Sequence edits to a minibinder against a Planctomycetes glutathione peroxidase

The target was glutathione peroxidase from Planctomycetes bacterium Poly30.

Target sequence: MRYLTLAAPAALLILASCGSPASPGETEGASSPASSEATQPEARSTEASMTLPEIPSESVYALSMNTLGGEPVDLSKYAGKVTVFVNVASKCGYTPQYADLQKLSEELGGEDFALVGIPSNDFGGQEPGTAEEIQAFCSENYGVTFDMLEKVGTKEGDSAIFDALATMTGKRPGWNFCKYVVSKDGTSALFFESKAKPTGPELRGAIDKMASL

Starting binder sequence: SPERRRRLRAKAERLAALAEAGDRAATIDFFYEVMDLKTSPEMDREFAEFLEPYRERLWRFVR

Predicted structure:
Amino acid sequence: MRYLTLAAPAALLILASCGSPASPGETEGASSPASSEATQPEARSTEASMTLPEIPSESVYALSMNTLGGEPVDLSKYAGKVTVFVNVASKCGYTPQYADLQKLSEELGGEDFALVGIPSNDFGGQEPGTAEEIQAFCSENYGVTFDMLEKVGTKEGDSAIFDALATMTGKRPGWNFCKYVVSKDGTSALFFESKAKPTGPELRGAIDKMASL
Amino acid sequence: SPERRRRLRAKAERLAALAEAGDRAATIDFFYEVMDLKTSPEMDREFAEFLEPYRERLWRFVR
Repeated sequence: MRYLTLAAPAALLILASCGSPASPGETEGASSPASSEATQPEARSTEASMTLPEIPSESVYALSMNTLGGEPVDLSKYAGKVTVFVNVASKCGYTPQYADLQKLSEELGGEDFALVGIPSNDFGGQEPGTAEEIQAFCSENYGVTFDMLEKVGTKEGDSAIFDALATMTGKRPGWNFCKYVVSKDGTSALFFESKAKPTGPELRGAIDKMASL
Repeated sequence: SPERRRRLRAKAERLAALAEAGDRAATIDFFYEVMDLKTSPEMDREFAEFLEPYRERLWRFVR
């Protein structure tokens, strides 16, 4: 049981993780993949070759989209990071959350973490603007510097990204500003409703959990 | 209900006033206090409606 409410004493958490000693590596070390990534240092010694990490075909990072600005992007750029995807809107009662989303991105952003906004007009018609209007709104009013992707629908079949996230979590967004905290390989996620504060303990706990995997 | 709408409108007006006073932390704290009270998408739509007159000004103050 990993409840943070009683986790003030760190010692209790250690005991509660009864599965820890067995999992870590005996089977994984064996089945891995020792194969190709057999810890080869090739990333540093190989001549000019650069290799992308292998991404499972079911991973959200196997997808391609456009940025909000219309440039093609492979989501493999997020592989190896804990990534938070948030469906956003400019005219929502939750829209001031952009301030905390930007703060989270500033505190954690880098090689190990990404925050990604995905506009959608599905809820209340609250993102009616063009890509240019959305971009100007976010940057001018909230100083948003984290990645923003193209506006998509969130219902089944509307977009590959929300279909993949729904497959991982059993959840689609029920309103604006839902969050998905996604594992480094992009194959598992934790879902949070609109009310979850970006800088609150629930989201931070999920980010820390995904970072430790 | 009409009572709920009046209360949400008053909260939107207070949020705008806090933002206009220029205290980002107090504005964001009050925003989350209101979010804790919203229990449905309908309440969020109502709150968004009441924020609309302040949308451009409010956001400049909470950046």

All structures and effects on binding described here are computational predictions, not experimental measurements.

The mutant I28Q/F47Y/R60E was disfavored by the calculation relative to the starting binder. It changed Ile28 in the binder's second helix and Phe47 and Arg60 in its third. Neither sequence could be placed reliably on the target, so contacts offered no explanation.

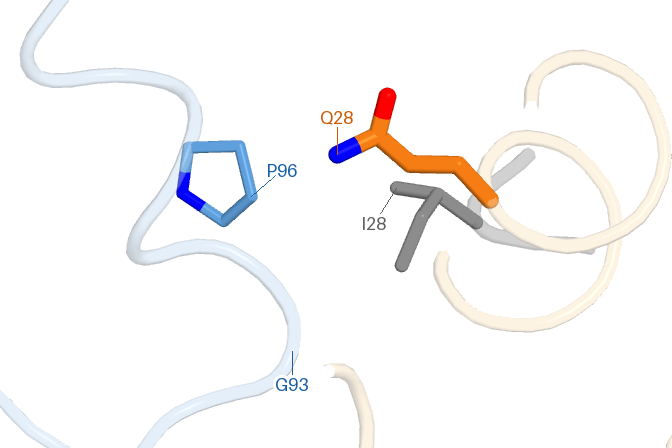
I28Q near target Gly93 and Pro96, with the old binder overlaid on the new pose; in the close-ups, old side chains are gray, new ones orange and target residues blue. Each close-up shows one of several predicted models, with close polar atoms joined by dashes; the discussion ignores those that don't recur across predictions.

Y32L, also made from the starting binder, was predicted to weaken binding. It removed an aromatic ring and a hydroxyl from the second helix, but the binding mode remained uncertain and the edit was dropped.

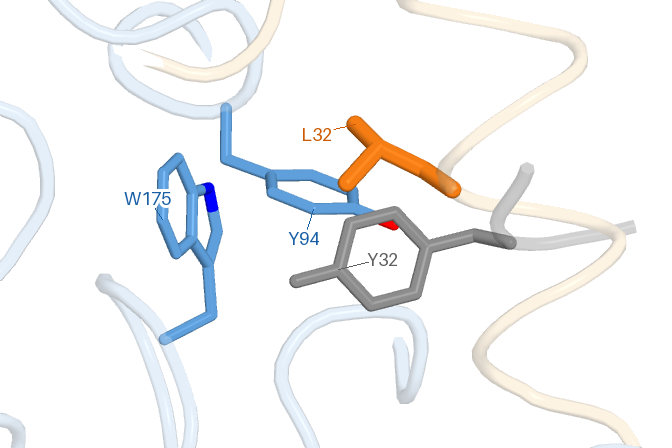
Y32L with target Tyr94 and Trp175, the old binder overlaid on the new pose.

With K38M, predicted affinity increased, and this mutant became the best design so far. The binder now had a well-defined pose, in which loop residue Met38 lay against target Tyr94 and hydrogen-bonded through its backbone to target Lys195. A flexible, uncharged side chain probably suited the aromatic ring and the nearby positive charge better than lysine had.

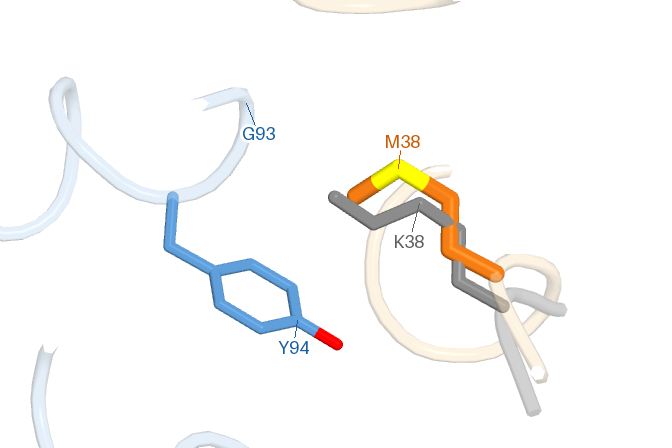
K38M beside target Gly93 and Tyr94.

D36Q/D44T/W59Y was predicted to be severely damaging and was discarded. Binder Asp36 had made a backbone hydrogen bond to target Lys195, and Trp59 had rested on target Pro96, Asn141 and Tyr142. Asp44, in the third helix, had hydrogen-bonded to the target backbone at Gly93 and Tyr94 and to Gln126 and Trp175. The mutant had no reliable pose. Disruption of the Asp44 network was a plausible cause, although the three edits could not be separated.

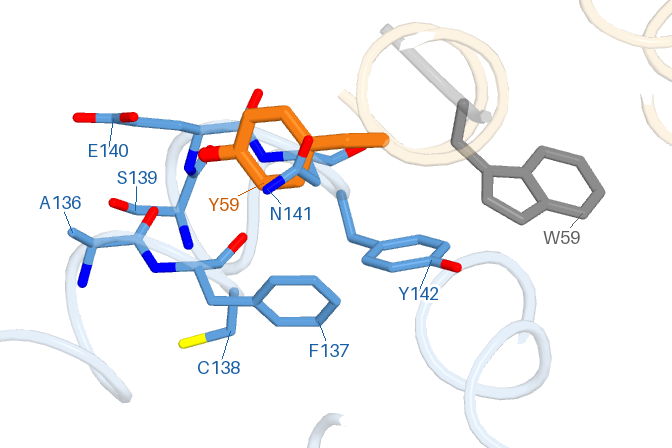
W59Y near target Phe137, Asn141 and Tyr142, with the mutant overlaid on the earlier pose.

The calculation favored T39D/R45M/W59Y, and all three edits were carried forward. In the binder loop, Thr39 had only grazed target Lys195, and Asp39 made no persistent contact at this stage. Met45 packed against target Gly124 and Trp175, which Arg45 had merely brushed. Tyr59 kept the contacts of the tryptophan and added target Phe137. Elsewhere, binder Met35 and Asp36 reached target Lys197, the latter by a salt bridge. Better nonpolar packing may have produced the gain, and W59Y alone now seemed an unlikely cause of the preceding loss.

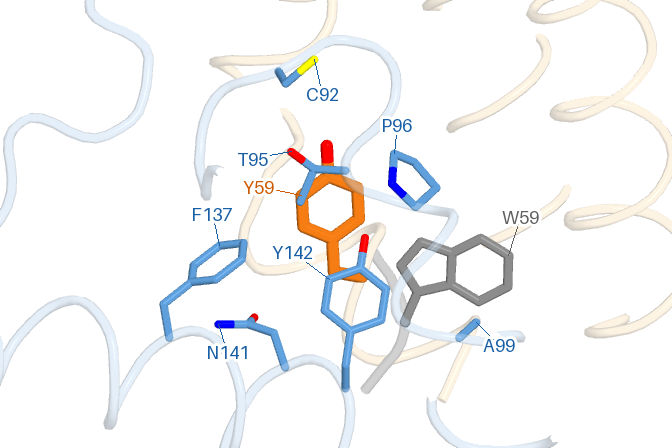
W59Y among target Pro96, Phe137, Asn141 and Tyr142.

Predicted affinity decreased sharply with M35L, which was not kept. From the second helix, Met35 had spanned target Tyr94, Gln97, Lys195 and Lys197, whereas Leu35 reached only Tyr94. Binder Asp36 lost its salt bridge, and Asp44 exchanged its hydrogen bond to the Tyr94 backbone for packing on that residue. Because both side chains are hydrophobic, the long, unbranched shape of methionine appeared to be what mattered.

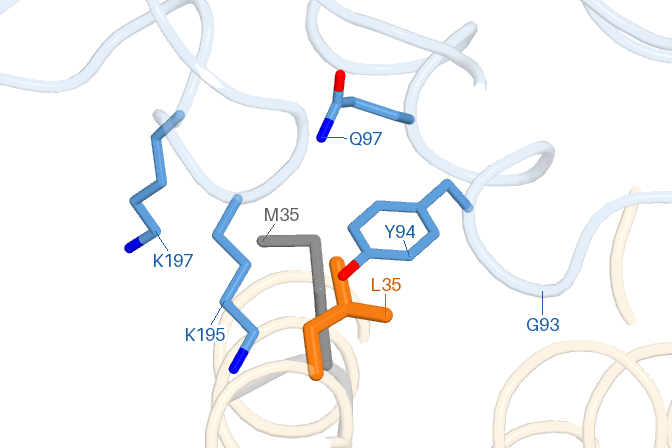
M35L with target Tyr94, Gln97, Lys195 and Lys197.

F31W/M38I was predicted to impair binding greatly and was set aside. Phe31, in the second helix, had fitted against target Tyr94, Pro96 and Gln97, but the larger tryptophan retained only Pro96. Ile38 packed on target Gly93 and Tyr94, and its backbone bonded to Tyr94 in place of Lys195. Binder Met35 also lost contact with both target lysines. Either the added bulk or the branching may have disturbed the fit around Tyr94.

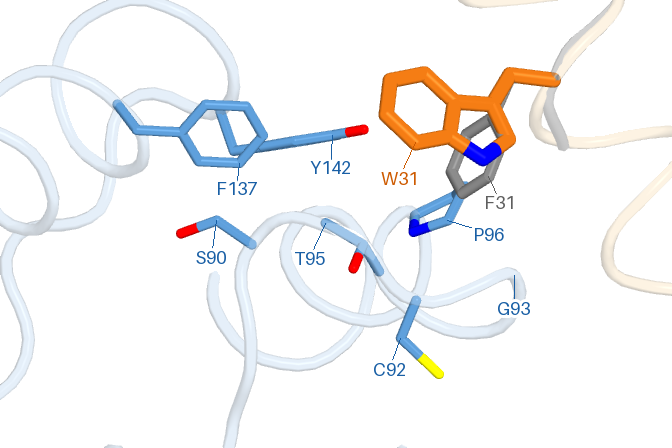
F31W near target Gly93, Pro96 and Tyr142, with the old binder overlaid on the new pose.

M35F/F47K/R60Y was strongly disfavored by the calculation and was not retained. It put a rigid ring in place of binder Met35 and a charge in place of Phe47, which had covered target Gly93. Arg60 had made only marginal contact with target Asn141. No dependable pose remained, and the first two edits were the likelier causes because they replaced residues packed at the interface.

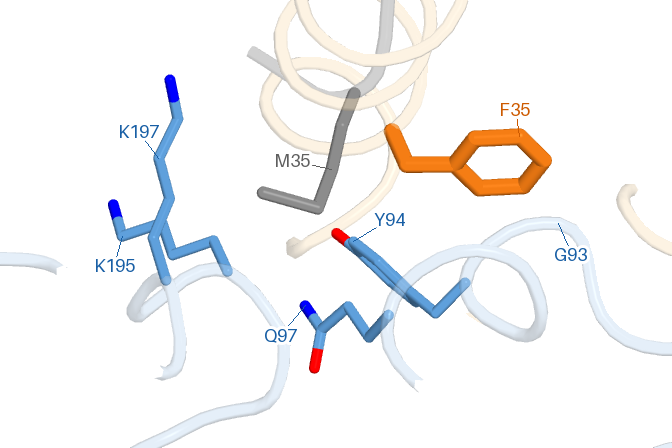
M35F with target Tyr94, Gln97, Lys195 and Lys197.

For Y32F/D36N/M45S, predicted affinity fell steeply, and the best design so far stood. Binder Tyr32 had hydrogen-bonded to target Asp100 while packing against it and Lys197. The edits removed its hydroxyl, the charge that paired Asp36 with Lys197, and most of the side chain with which Met45 covered target Gly124 and Trp175. The pose became uncertain, and any of these losses could have contributed.

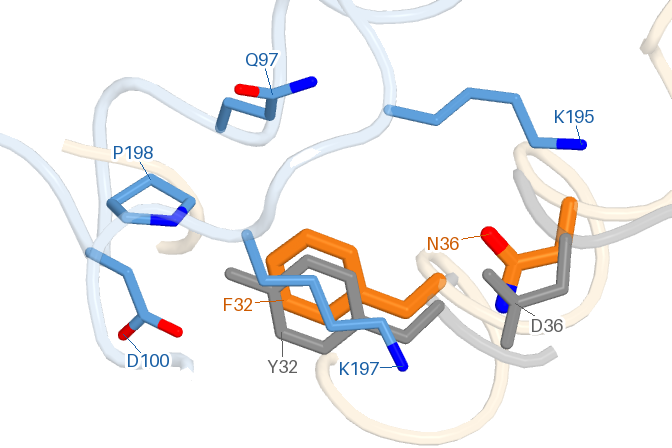
Y32F and D36N near target Asp100, Lys195 and Lys197, with the mutant overlaid on the earlier pose.

D44M was predicted to weaken binding drastically and was rejected. This single edit was enough to leave the binder without a reliable pose. Methionine could not replace the carboxylate as a hydrogen-bond acceptor for the target's Gly93 and Tyr94 backbone, Gln126 and Trp175. Together with the earlier threonine mutant, this suggested that Asp44 was a polar anchor.

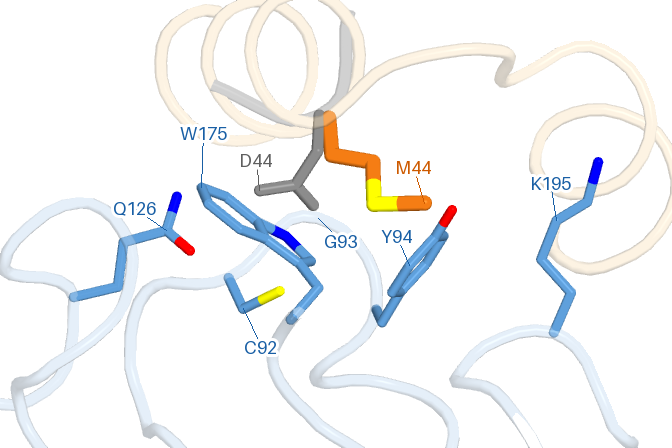
D44M near target Gly93, Tyr94, Gln126 and Trp175, with the mutant overlaid on the earlier pose.

I28L/S40P was predicted to strengthen binding and became the best design so far. Binder Leu28 settled on target Ala99, which isoleucine had scarcely reached. In the loop, Pro40 lay against target Trp175, where serine had made no lasting contact. Binder Tyr32 gained target Pro198, while Met35 lost Lys197. Proline stacks well on aromatic rings and may also have stiffened the loop, but neither edit was tested alone.

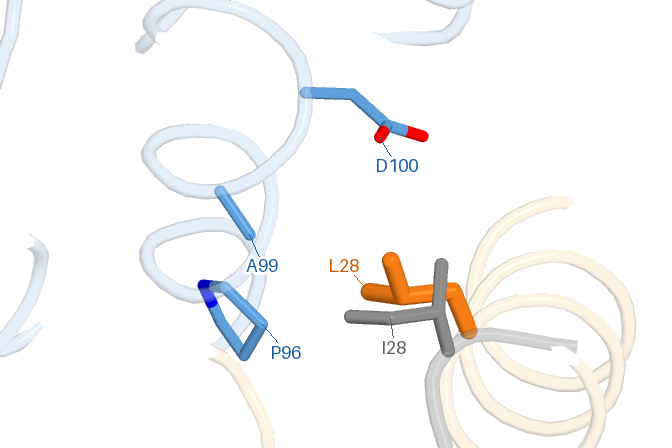
I28L beside target Pro96, Ala99 and Asp100.

A48Q was predicted to be highly damaging and was dropped. Ala48, in the third helix, had sat against target Cys92, and glutamine extended this contact to Lys91. However, binder Pro40 left target Trp175, and salt bridges present in the best design so far were lost between binder Arg24 and target Asp100 and between binder Asp39 and target Lys195. New contacts from binder Pro41, Glu42 and Asp44 did not compensate. The longer side chain may have forced the binder to sit differently.

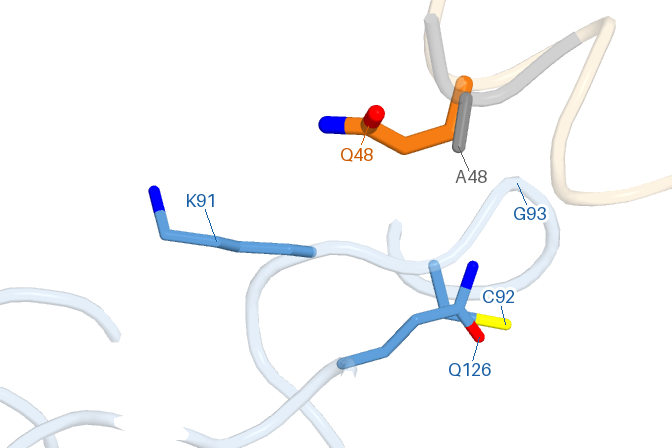
A48Q with target Lys91, Cys92, Gly93 and Gln126.

The calculation also strongly disfavored A48E, so alanine stayed. Glu48 touched target Lys91 and Cys92 but formed no salt bridge with the lysine. Binder Arg24 again lost Asp100, Asp44 lost its bond to the Tyr94 backbone, and Phe47 came off Gly93. Similar results for a neutral and a charged side chain pointed to size as the likely problem.

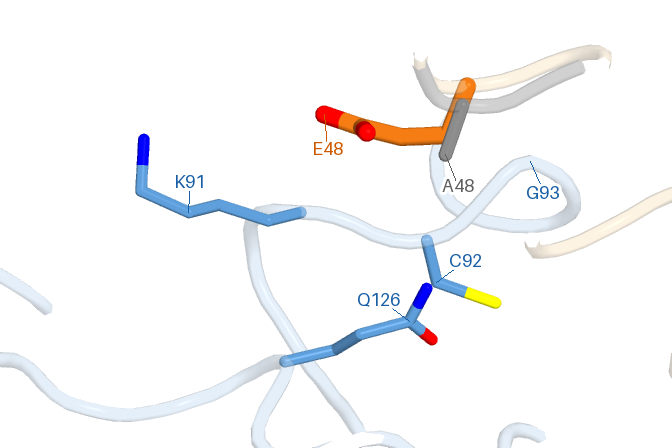
A48E with target Lys91, Cys92, Gly93 and Gln126.

R7E/F61V/V62L was predicted to improve binding and was adopted. Neither position 7, in the first helix, nor position 61, in the third, engaged the target steadily before or after. Leu62 packed on target Tyr142, as valine had. Binder Arg24 lost its bonds to target Ala99 and Asp100, suggesting that they were dispensable, and Ala48 loosened from Cys92. These contacts did not account for the gain.

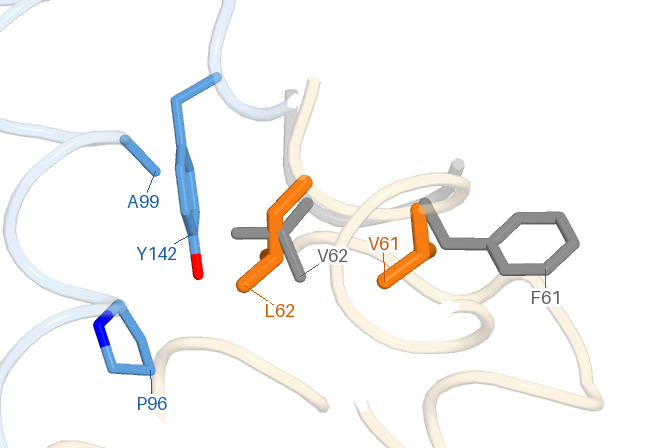
V62L and F61V near target Pro96, Ala99 and Tyr142.

With M35F/P41F/A48V, predicted affinity decreased markedly, and the edits were discarded. Binder Phe35 packed on target Gly93 and Tyr94 and made a backbone bond to Lys195, but lacked methionine's packing on Gln97 and Lys195. Phe41 only skimmed target Trp175, on which proline had rested, and Val48 remained in slight contact with the target loop around Cys92. Binder Met38 lost Tyr94, and Asp39 lost its salt bridge. Three larger side chains together probably unsettled the binder loop.

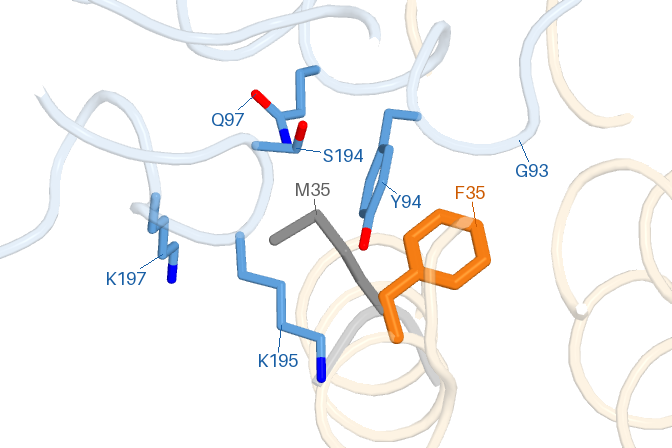
M35F with target Gly93, Tyr94, Gln97 and Lys195.

F47I/A48G was predicted to impair binding substantially and was not kept. Binder Ile47 hardly reached target Gly93, and Gly48 gave up the light contacts of alanine. The binder loop rearranged, with Met38 and Asp39 losing their bonds to target Lys195 and Pro40 leaving Trp175, despite new packing nearby. A flat ring may cover the target glycine better than a branched chain, and glycine may have destabilized the third helix.

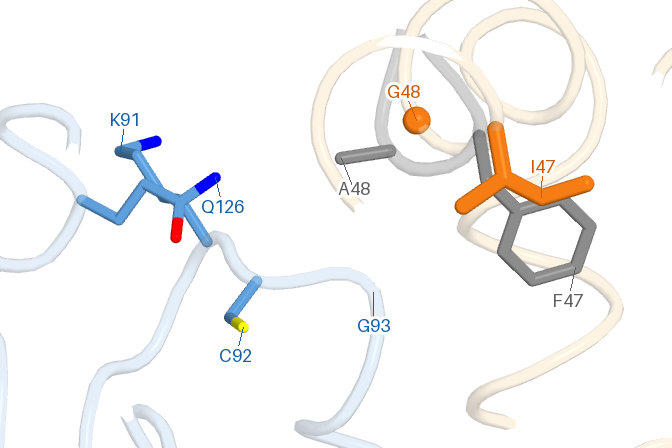
A48G and F47I near target Lys91, Cys92, Gly93 and Gln126.

L62P caused a large decrease in predicted affinity and was rejected. Unlike valine or leucine, proline did not hold contact with target Tyr142, and the pose shifted. Binder Leu28 moved from target Ala99 to Asp100, Tyr32 lost Pro198, and the Asp39 salt bridge broke. Proline lacks the backbone NH needed within a helix and probably distorted the end of the third one.

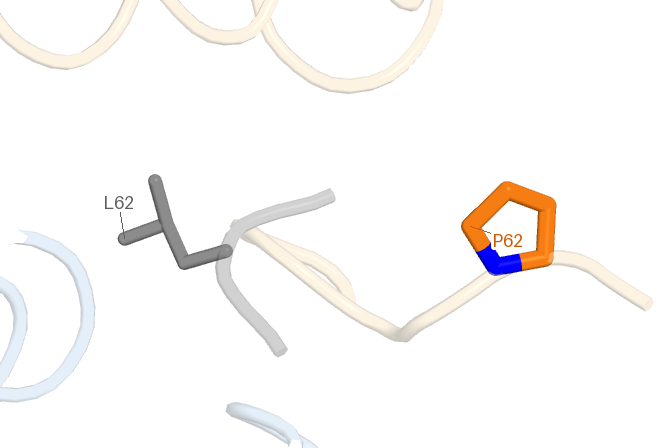
L62P, with the old binder overlaid on the new pose and no target residue close enough to be drawn.

P41L was heavily disfavored by the calculation, and proline was retained. Binder Leu41 still packed on target Trp175, but Met38 lost its backbone bond to target Tyr94 and Asp39 its salt bridge to Lys195. Proline at the start of the third helix may therefore have served to shape the preceding loop as well as to touch the target.

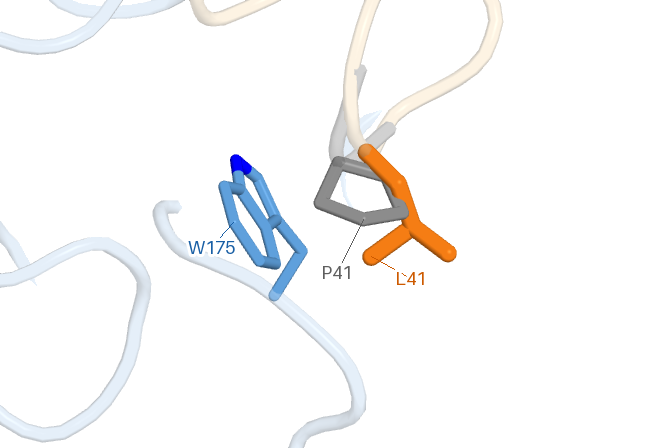
P41L beside target Trp175.

The best design overall carried R7E/I28L/K38M/T39D/S40P/R45M/W59Y/F61V/V62L. It had a well-defined modelled interface and was predicted to bind far better than the starting binder.

Final binder sequence: SPERRRELRAKAERLAALAEAGDRAATLDFFYEVMDLMDPPEMDMEFAEFLEPYRERLYRVLR

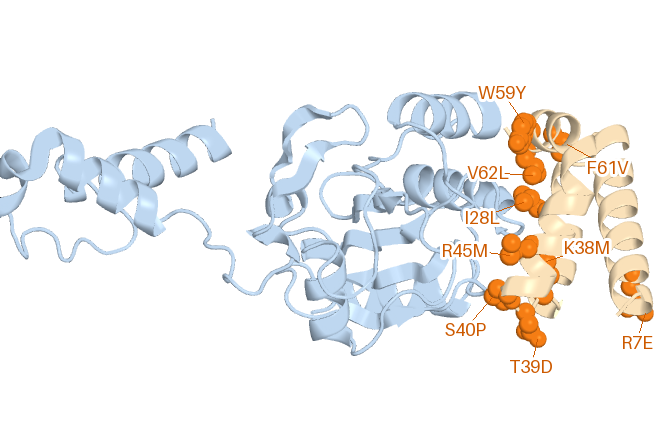
The final complex, with the target pale blue, the binder pale orange and side chains that differ from the start shown as orange spheres.

For this target, the predictions favored a polar anchor surrounded by closely fitted nonpolar side chains. The anchor was binder Asp44, whose carboxylate bonded to the target's Gly93 and Tyr94 backbone, Gln126 and Trp175. Target Tyr94 was best served by flexible methionines at binder positions 35 and 38, together with Phe31, and target Trp175 by Pro40, Pro41 and Met45. Target Lys195 received backbone bonds from binder Asp36 and Met38 and a salt bridge from Asp39, a bridge that several disfavored mutants lost.

Around this core, the preferred design placed Leu28 on target Ala99, the Tyr32 hydroxyl on Asp100, Phe47 over Gly93, and Tyr59 and Leu62 against Tyr142, although the evidence for these choices came largely from combined edits. The clearest changes to avoid, according to the calculation, were a hydrophobic replacement for Asp44, leucine at 35 or 41, long side chains at 48 and proline at 62. Mutants with larger rings at 31, 35 or 41, or with glycine at 48, were also disfavored, though each carried other edits.